# Reading an antibody interface with a HEAT repeat protein

The starting design is an antibody Fv that sits across helices and a loop of a HEAT repeat domain-containing protein from Nitrospinota.

Target: MDNSLEEEILHLYQEPGIGASYTNTYGEENIQKLVGKYRTLKDERMREMLAMVIRFSQSSDLATCFVSVGVLHALGRNEDVEKAYQWAETQEDRARIISHFDIGKSVADYFISA

Starting design: VH: QVQLQESGPGLVKPSETLSLTCTVSGFPVSNYRNHWVRQAPGKGLEWLGVINSRGYAFYNTPFTSRLTISVDTSKNQFSLKLSSVTAADTAVYYCARFSFFYFDHWGQGTLVTVSS VL: EIVLTQSPDFQSVTPKEKVTITCRASQSGNIYIHWYQQKPDQSPKLLIKHNSELESGIPSRFSGSGSGTDFTLTINSLEAEDAATYYCQQSDAETSTFGQGTKLEIK

In silico complex, binder last:
């Protein structure tokens, strides 16, 4: 376990804040930076980051979970995205969570695939 | 080709339920958020509601007690039911596909007249 | 709920002139504005997305700008076919909102 990698990833979820600027209205900067970081990693570190993002895609914190779904979608992790949606269906706030997951996927398609 | 097409009765009696279906092609209905928008004659666009990828709907506040939006993934369709209609519900009804916070494709619209 | 207020409601315009339509949001921050053109008996047509990005196939005389609460659609050198009603729109994860519309007519 590498605490500096975990701290860096947590920072990328938090900075910039969602809606802190016109260029981060929907968390597009967070998704872009997280995908970019993942693509610089190799072997064990890459697997560690992926495991964190998968765990965060099932977080009770709305911003954390929908950004994570966007990241997983941009990385082509369709089965992990589906698991996040299945988790969301078990939540009391499922309709709102699922709508935000849809947004995260759309943001990833627009800002990352281009 | 991405296409959306509204269908349903063009005339509805007051107090009854307006029922419309949007048939989509060129994409699975469950892959997008799909919306209903209406326009009364000579008036502006009025957003009615949305259905998300898993069949959960959100409605414009004035319609929450009267409006139901649903999806049938097997037919690639989503639908609108508006209960207790009055002449004020006379409008052209559009279905539209939502992408990146804007509507990238629209149906051609169908006029529904509420008249006794 | 965010209310979008357009100005003017109506404008008579002359071909080749520059036309500016405004859209004001009732709340500051975190808003992308999209612009639509609607001609009589037609569905709305997307012109500008995300404040300033021109939709493919739309003439370059159309442009969008703005941030915060104040957004504009500009038609540089108006053509007769630009006579239409224009709408601004925004959405969040749950809801969407349209401005009331701006009708442009040719003098």
């Amino acid at each position: 376990m590498d605490n500096s990698l975990e701290e860096e990833i947590l920072h990328l979820y938090q900075e910039p804040g969602i809606g802190a600027s016109y260029t981060n209205t929907y968390g597009e900067e967070n998704i872009q930076k997280l995908v970019g970081k993942y693509r610089t990693l190799k072997d064990e570190r890459m697997r560690e980051m992926l495991a964190m993002v998968i765990r965060f895609s099932q977080s009770s914190d709305l911003a954390t979970c929908f950004v994570s779904v966007g990241v997983l979608h941009a990385l082509g992790r369709n089965e992990d995205v589906e698991k996040a949606y299945q988790w969301a269906e078990t939540q009391e706030d499922r309709a709102r969570i699922i709508s935000h997951f849809d947004i995260g996927k759309s943001v990833a398609d627009y800002f990352i695939s281009a | 080709q991405v296409q959306l097409q509204e269908s349903g009765p063009g005339l509805v009696k007051p107090s009854e339920t307006l029922s419309l279906t949007c048939t989509v092609s060129g994409f699975p209905v469950s892959n997008y958020r799909n919306h209903w928008v209406r326009q009364a004659p000579g008036k502006g666009l009025e957003w009615l509601g949305v259905i998300n990828s898993r069949g959960y709907a959100f409605y414009n506040t004035p319609f929450t007690s009267r409006l139901t939006i649903s999806v049938d993934t097997s037919k690639n369709q989503f639908s609108l039911k508006l209960s207790s209609v009055t002449a004020a519900d006379t409008a052209v009804y559009y279905c539209a596909r939502f992408s990146f916070f804007y509507f990238d494709h629209w149906g051609q619209g169908t006029l529904v007249t509420v008249s006794s | 709920e965010i209310v979008l207020t357009q100005s003017p409601d109506f404008q008579s315009v002359t071909p080749k002139e520059k036309v500016t339509i405004t859209c004001r949001a009732s709340q500051s921050g975190n808003i992308y504005i999209h612009w639509y053109q609607q001609k009589p008996d037609q569905s709305p047509k997307l012109l500008i997305k995300h404040n300033s990005e021109l939709e493919s196939g739309i003439p370059s005389r159309f442009s969008g700008s703005g941030s915060g609460t104040d957004f504009t659609l500009t038609i540089n050198s108006l053509e007769a076919e630009d006579a239409a009603t224009y709408y601004c729109q925004q959405s969040d994860a749950e809801t969407s909102t349209f401005g009331q519309g701006t009708k442009l007519e040719i003098k």

Numbering is sequential along each chain. All structures and binding changes here are computed predictions, unconfirmed by measurement.

Heavy-chain CDR-H2 lies along the target between Glu82 and Asp102, while CDR-H3 reaches target Tyr26, Ile103 and Tyr110. The light chain meets the target's Gly19 to Tyr26 loop, along with its Arg96, His100 and Tyr110. Each mutant is compared with the baseline, the best design so far.

## Histidine in place of heavy-chain Ser53, methionine in place of light-chain Asn30

The serine hydrogen-bonds to target Asp102, and the asparagine to the backbone of target Gly19. Do these mutations help or harm binding?

They harm predicted binding badly. Histidine rests against target Tyr85, and methionine against target Tyr22 and Thr25. Losing the original hydrogen bonds may be the cost, though neither mutation can be singled out.

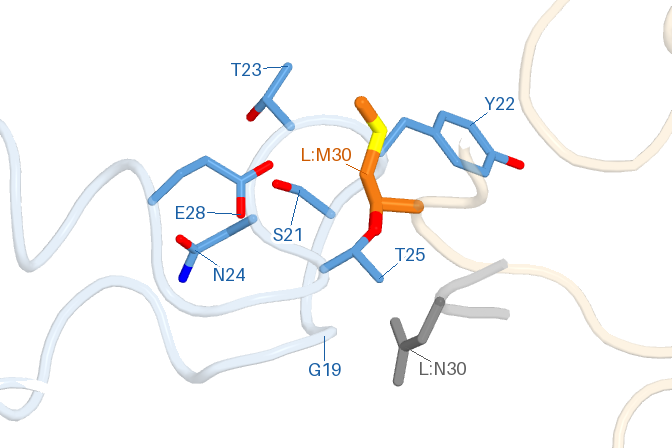
Methionine (orange) in place of light-chain Asn30 (gray), with target residues including Gly19, Tyr22 and Thr25 (blue). Here and below, any dashes link polar atoms that lie close in one sampled model; a bond that most other predictions lack is treated as absent in the text.

## Leucine in place of heavy-chain Phe101

The phenylalanine lies against target Tyr26 and Ile103. Is it true that the antibody binds less well with leucine?

No, it is predicted to bind better, and this mutant becomes the baseline. Leucine keeps only the target Tyr26 contact, while light-chain Tyr32 gains packing against target Tyr22. A smaller side chain may let the neighboring loops settle.

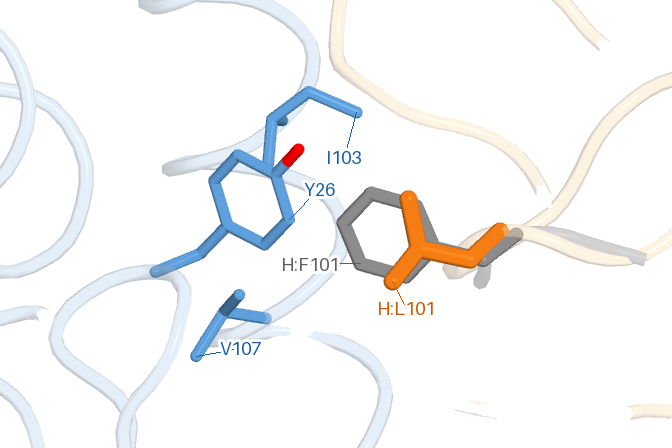
Leucine in place of heavy-chain Phe101, with target Tyr26, Ile103 and Val107.

## Tryptophan in place of light-chain Asn30, isoleucine in place of light-chain His50

The asparagine bonds to the target loop's backbone, and the histidine to target Tyr110. Would replacing them hurt?

No real effect is predicted, and the baseline stays. Tryptophan keeps most loop contacts, while isoleucine touches target Tyr110 without a hydrogen bond. Both sites may be tolerant, or the effects may cancel.

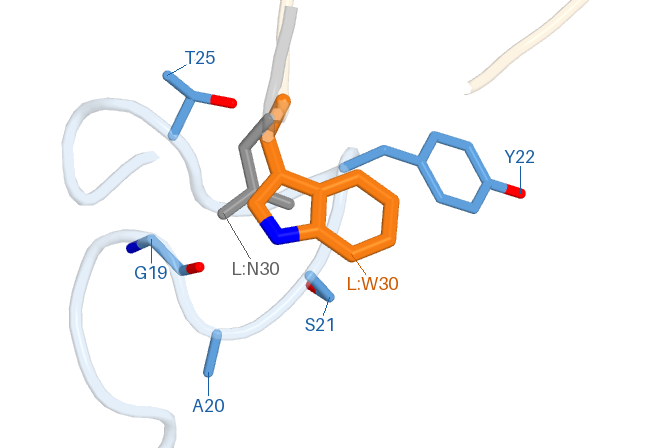
Tryptophan in place of light-chain Asn30, with target Gly19, Ser21, Tyr22 and Thr25.

## Tyrosine in place of heavy-chain Phe58, leucine in place of light-chain Asp92

The phenylalanine covers target Ala95 and Ser99, and the aspartate grazes target Tyr26. Does this pair help or harm?

It harms modelled binding and is dropped. Tyrosine bonds to the backbone of target Ala95 and Arg96, and leucine remains peripheral. Light-chain Asn30 and Tyr32 lose packing, which may outweigh the added bonds.

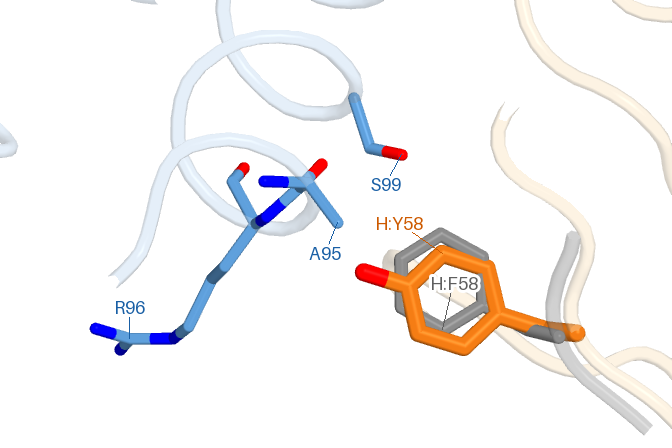
Tyrosine in place of heavy-chain Phe58, with target Ala95, Arg96 and Ser99.

## Valine in place of heavy-chain Leu101

The leucine leans on target Tyr26. Is it true that valine weakens binding?

No, computed binding is about equal, and leucine stays. Valine also reaches target Tyr26, suggesting that a modest aliphatic group is enough here.

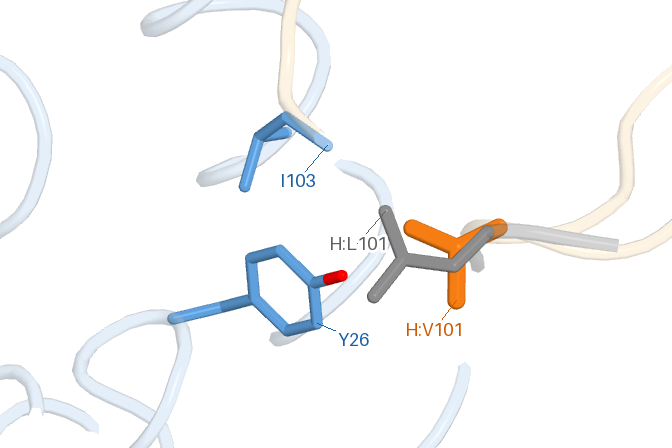
Valine in place of heavy-chain Leu101, with target Tyr26 and Ile103.

## Leucine in place of heavy-chain Arg54

The arginine forms a salt bridge with target Glu82 and lies against target Tyr85 and Ile98. Would leucine hurt?

Yes, it is predicted to hurt, so arginine stays. Leucine preserves that packing and also touches target Glu89, but cannot pair with either glutamate. The missing charge probably matters.

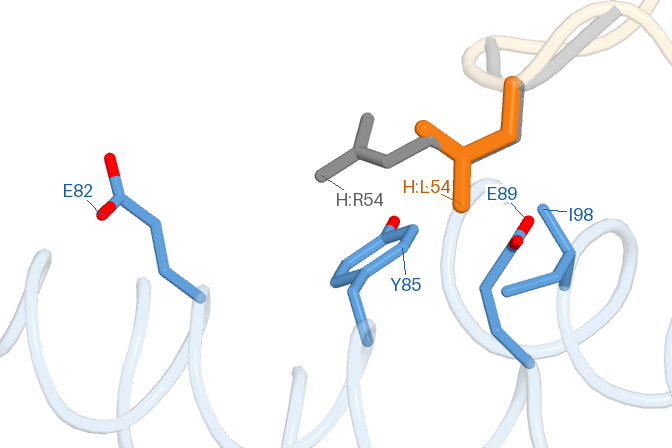
Leucine in place of heavy-chain Arg54, with target Glu82, Tyr85, Glu89 and Ile98.

## Tryptophan in place of both heavy-chain Tyr56 and light-chain Ser91

The tyrosine hydrogen-bonds to target Glu89 and Arg94 and covers target Ala95 and Ile98. The serine brushes target Tyr26. Do the tryptophans help or harm?

They harm predicted binding and are dropped. The heavy-chain tryptophan loses the bond to target Arg94 and contact with target Ile98, while the light-chain one only skims the surface. The extra bulk seems to offer little in return.

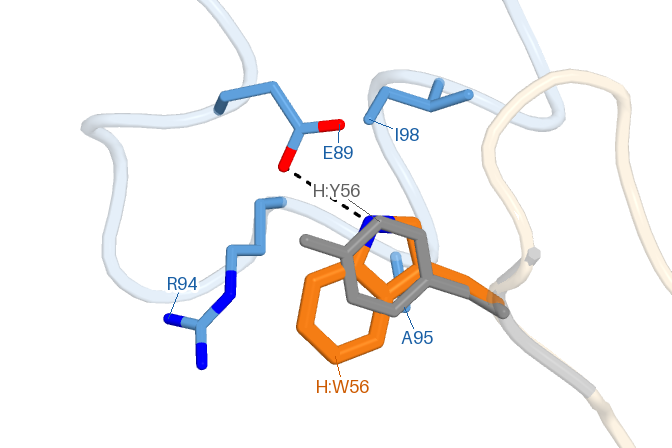
Tryptophan in place of heavy-chain Tyr56, with target Glu89, Arg94, Ala95 and Ile98.

## Aspartate in place of light-chain Glu53

The glutamate hydrogen-bonds to target Tyr110. Is it true that shortening it weakens binding?

No, the mutant is expected to bind just as well, and the baseline stands. Aspartate makes the same bond, so either length apparently serves.

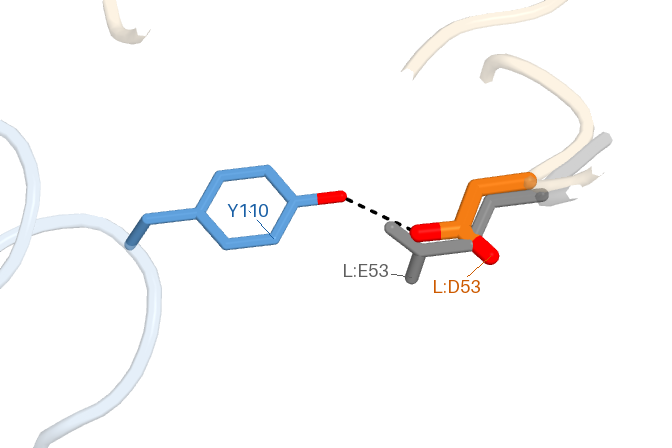
Aspartate in place of light-chain Glu53, with target Tyr110.

## Serine in place of light-chain Ala93

The alanine touches target Ser99 and His100, and its backbone bonds to target Tyr26. Would serine hurt?

No, the prediction shows little change, and alanine stays. Serine retains only the target His100 contact, and its hydroxyl appears to find no partner on the target.

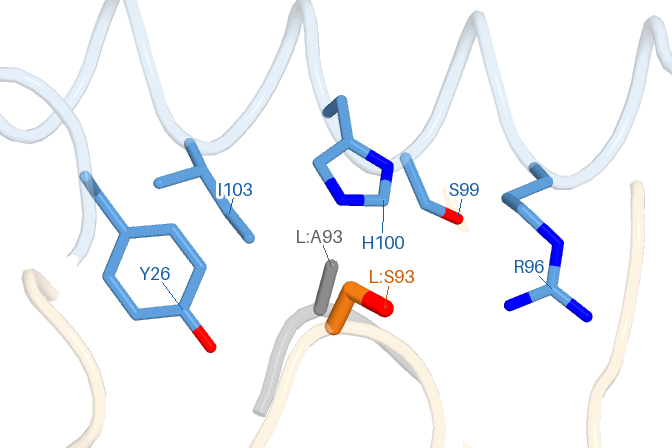
Serine in place of light-chain Ala93, with target Tyr26, Ser99 and His100.

## Valine in place of light-chain Ala93

The same alanine offers just a methyl group to target Ser99 and His100. Does a branched side chain help or harm?

It helps predicted binding, and valine joins the baseline. It keeps both contacts and adds packing against target Tyr26 and Ile103, probably filling a hydrophobic space that alanine and serine leave open.

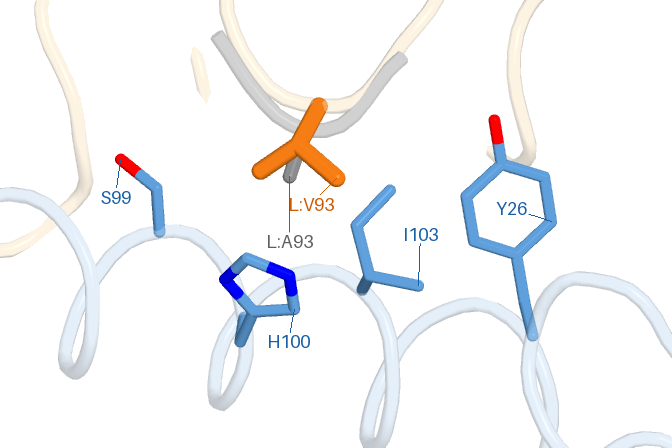
Valine in place of light-chain Ala93, with target Tyr26, Ser99, His100 and Ile103.

## Arginine in place of heavy-chain Ser53, aspartate in place of light-chain Glu94

The serine bonds to target Asp102, while the glutamate now only grazes target Arg96. Is it true that this mutant binds less well?

Yes, according to the prediction, so it is dropped. Aspartate bonds to target Ser99. Arginine forms a salt bridge with target Asp102 but approaches target Lys105, where repulsion may outweigh the gain.

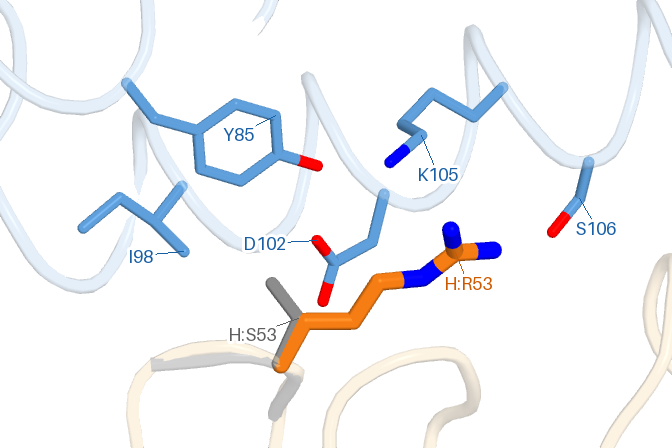
Arginine in place of heavy-chain Ser53, with target Asp102 and Lys105.

## Leucine in place of heavy-chain Phe58, aspartate in place of light-chain Glu94

The phenylalanine rests on target Ala95, and the glutamate brushes target Arg96. Would trimming both hurt?

Yes, predicted binding falls sharply, and the baseline stays. Leucine has no lasting target contact, and aspartate scarcely reaches target Ser99. Losing the ring may matter, but these small contact changes do not fully explain so large a fall.

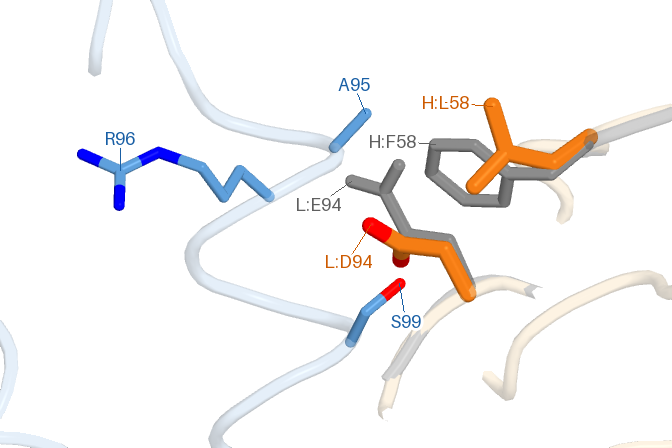
Leucine in place of heavy-chain Phe58 and aspartate in place of light-chain Glu94, with target Ala95, Arg96 and Ser99.

## Arginine in place of heavy-chain Ser53 alone

The serine holds target Asp102 through both backbone and hydroxyl. Does arginine by itself help or harm?

It harms computed binding, so serine stays. Despite a salt bridge to target Asp102 and a bond to target Ser106, arginine again sits near target Lys105. Taken with the histidine mutant, this suggests a site suited to a small polar residue.

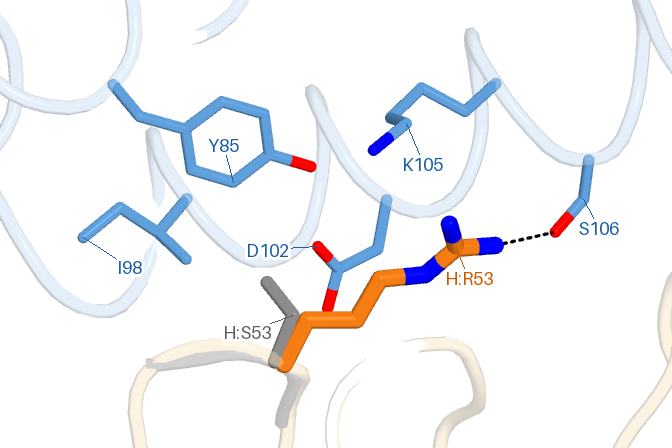
Arginine in place of heavy-chain Ser53, with target Asp102, Lys105 and Ser106.

## Serine in place of light-chain Gly29

The glycine makes marginal contact with target Tyr22. Is it true that serine weakens binding?

No, modelled binding is much the same, and the baseline stands. Serine makes no persistent target contact, which probably explains the indifference.

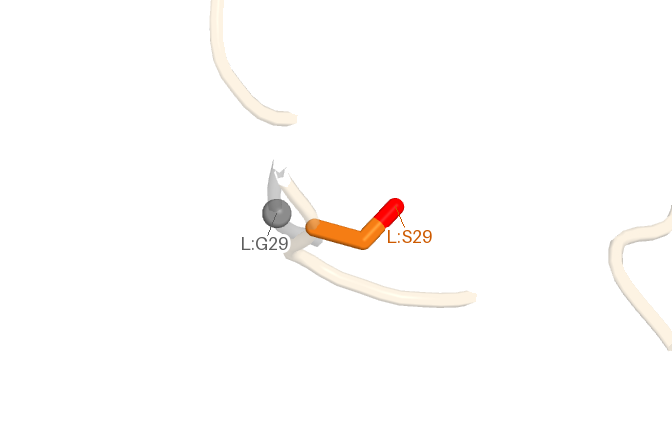
Serine in place of light-chain Gly29, with no target residue close enough to show.

## Phenylalanine in place of heavy-chain Asn52

The asparagine hydrogen-bonds to target Ser99 and the backbone of target Ala95. Would phenylalanine hurt?

Yes, it is predicted to, and asparagine stays. The ring contacts target Ser99 and Asp102 but cannot replace those bonds, and heavy-chain Tyr56 loses its bond to target Arg94. The polar network seems worth more than the packing.

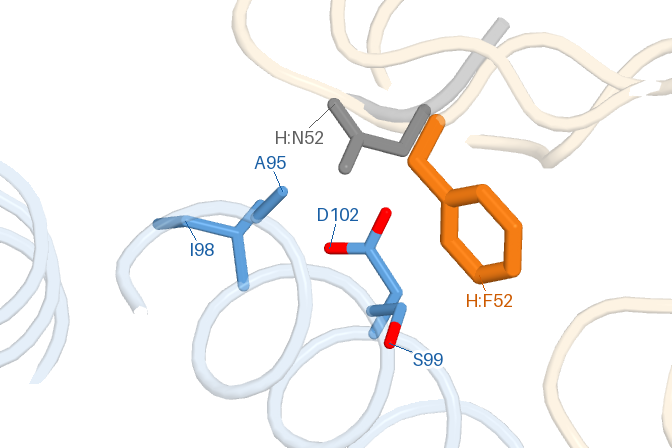
Phenylalanine in place of heavy-chain Asn52, with target Ala95, Ser99 and Asp102.

## Lysine in place of heavy-chain Tyr56, glutamine in place of light-chain Tyr32

The heavy-chain tyrosine bridges target Glu89 and Arg94, and the light-chain one bonds to target Glu28. Does replacing them help or harm?

It harms predicted binding severely, and both tyrosines stay. Lysine loses the bridging bonds and brings positive charge near target Arg94, while glutamine trades target Glu28 for target Tyr22. Either change could contribute.

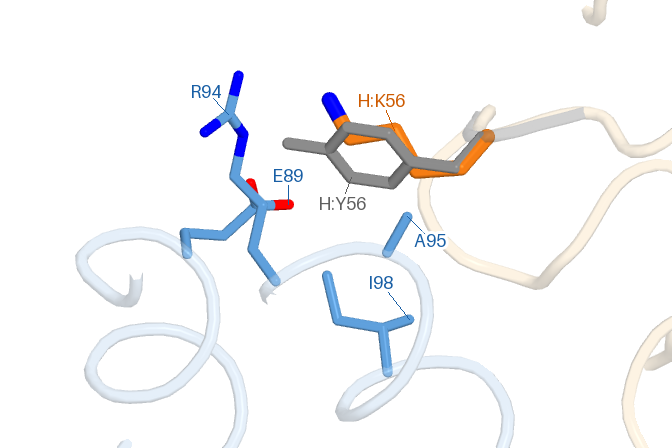
Lysine in place of heavy-chain Tyr56, with target Glu89, Arg94 and Ala95.

## Glutamate in place of heavy-chain Phe98, serine in place of light-chain Thr95

Neither original residue touches the target consistently. Is it true that this mutant binds less well?

No, it is predicted to bind better and becomes the baseline. Glutamate just grazes target Ile103, and serine stays out of contact. Heavy-chain Arg33 gains a bond to target Ser99, and heavy-chain Asn52 now touches target Ile98. The benefit may be indirect and cannot be assigned to either mutation.

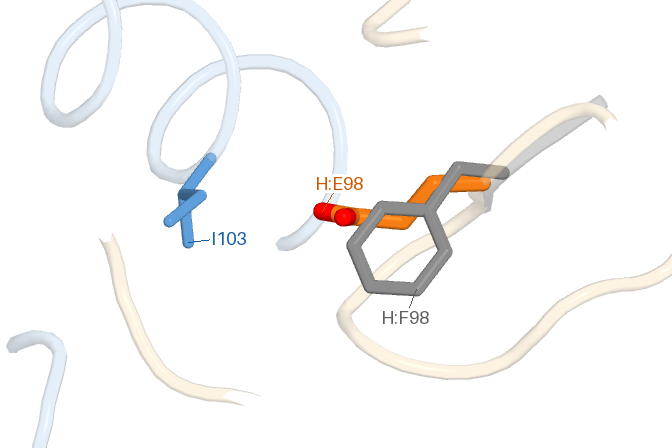
Glutamate in place of heavy-chain Phe98, with target Ile103.

## What this target wants from a binder

Best design: VH: QVQLQESGPGLVKPSETLSLTCTVSGFPVSNYRNHWVRQAPGKGLEWLGVINSRGYAFYNTPFTSRLTISVDTSKNQFSLKLSSVTAADTAVYYCARESFLYFDHWGQGTLVTVSS VL: EIVLTQSPDFQSVTPKEKVTITCRASQSGNIYIHWYQQKPDQSPKLLIKHNSELESGIPSRFSGSGSGTDFTLTINSLEAEDAATYYCQQSDVESSTFGQGTKLEIK

It carries heavy-chain Glu98 and Leu101 with light-chain Val93 and Ser95. Its predicted binding is far better than the starting design's, and its interface is modelled with confidence.

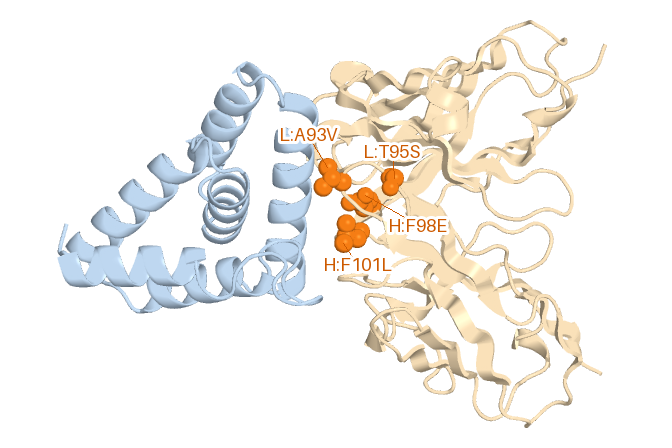
The final complex, with the target pale blue, the binder pale orange and side chains that differ from the start as orange spheres.

The predictions favor a closely matched heavy-chain CDR-H2: small polar Asn52 and Ser53 for target Ser99 and Asp102, positive Arg54 for target Glu82, Tyr56 between target Glu89 and Arg94, and probably Phe58 over target Ala95. Near target Tyr26, they favor modest aliphatic groups, with leucine or valine at heavy-chain 101 and valine at light-chain 93.

Heavy-chain Arg33 and Phe100 and light-chain Asn30, Tyr32, His50, Glu53 and Glu94 carry much of the remaining interface, with apparent latitude at light-chain 30, 50 and 53. The predictions argue against trading CDR-H2's polar contacts for bulk, or placing positive charge beside target Lys105 or Arg94.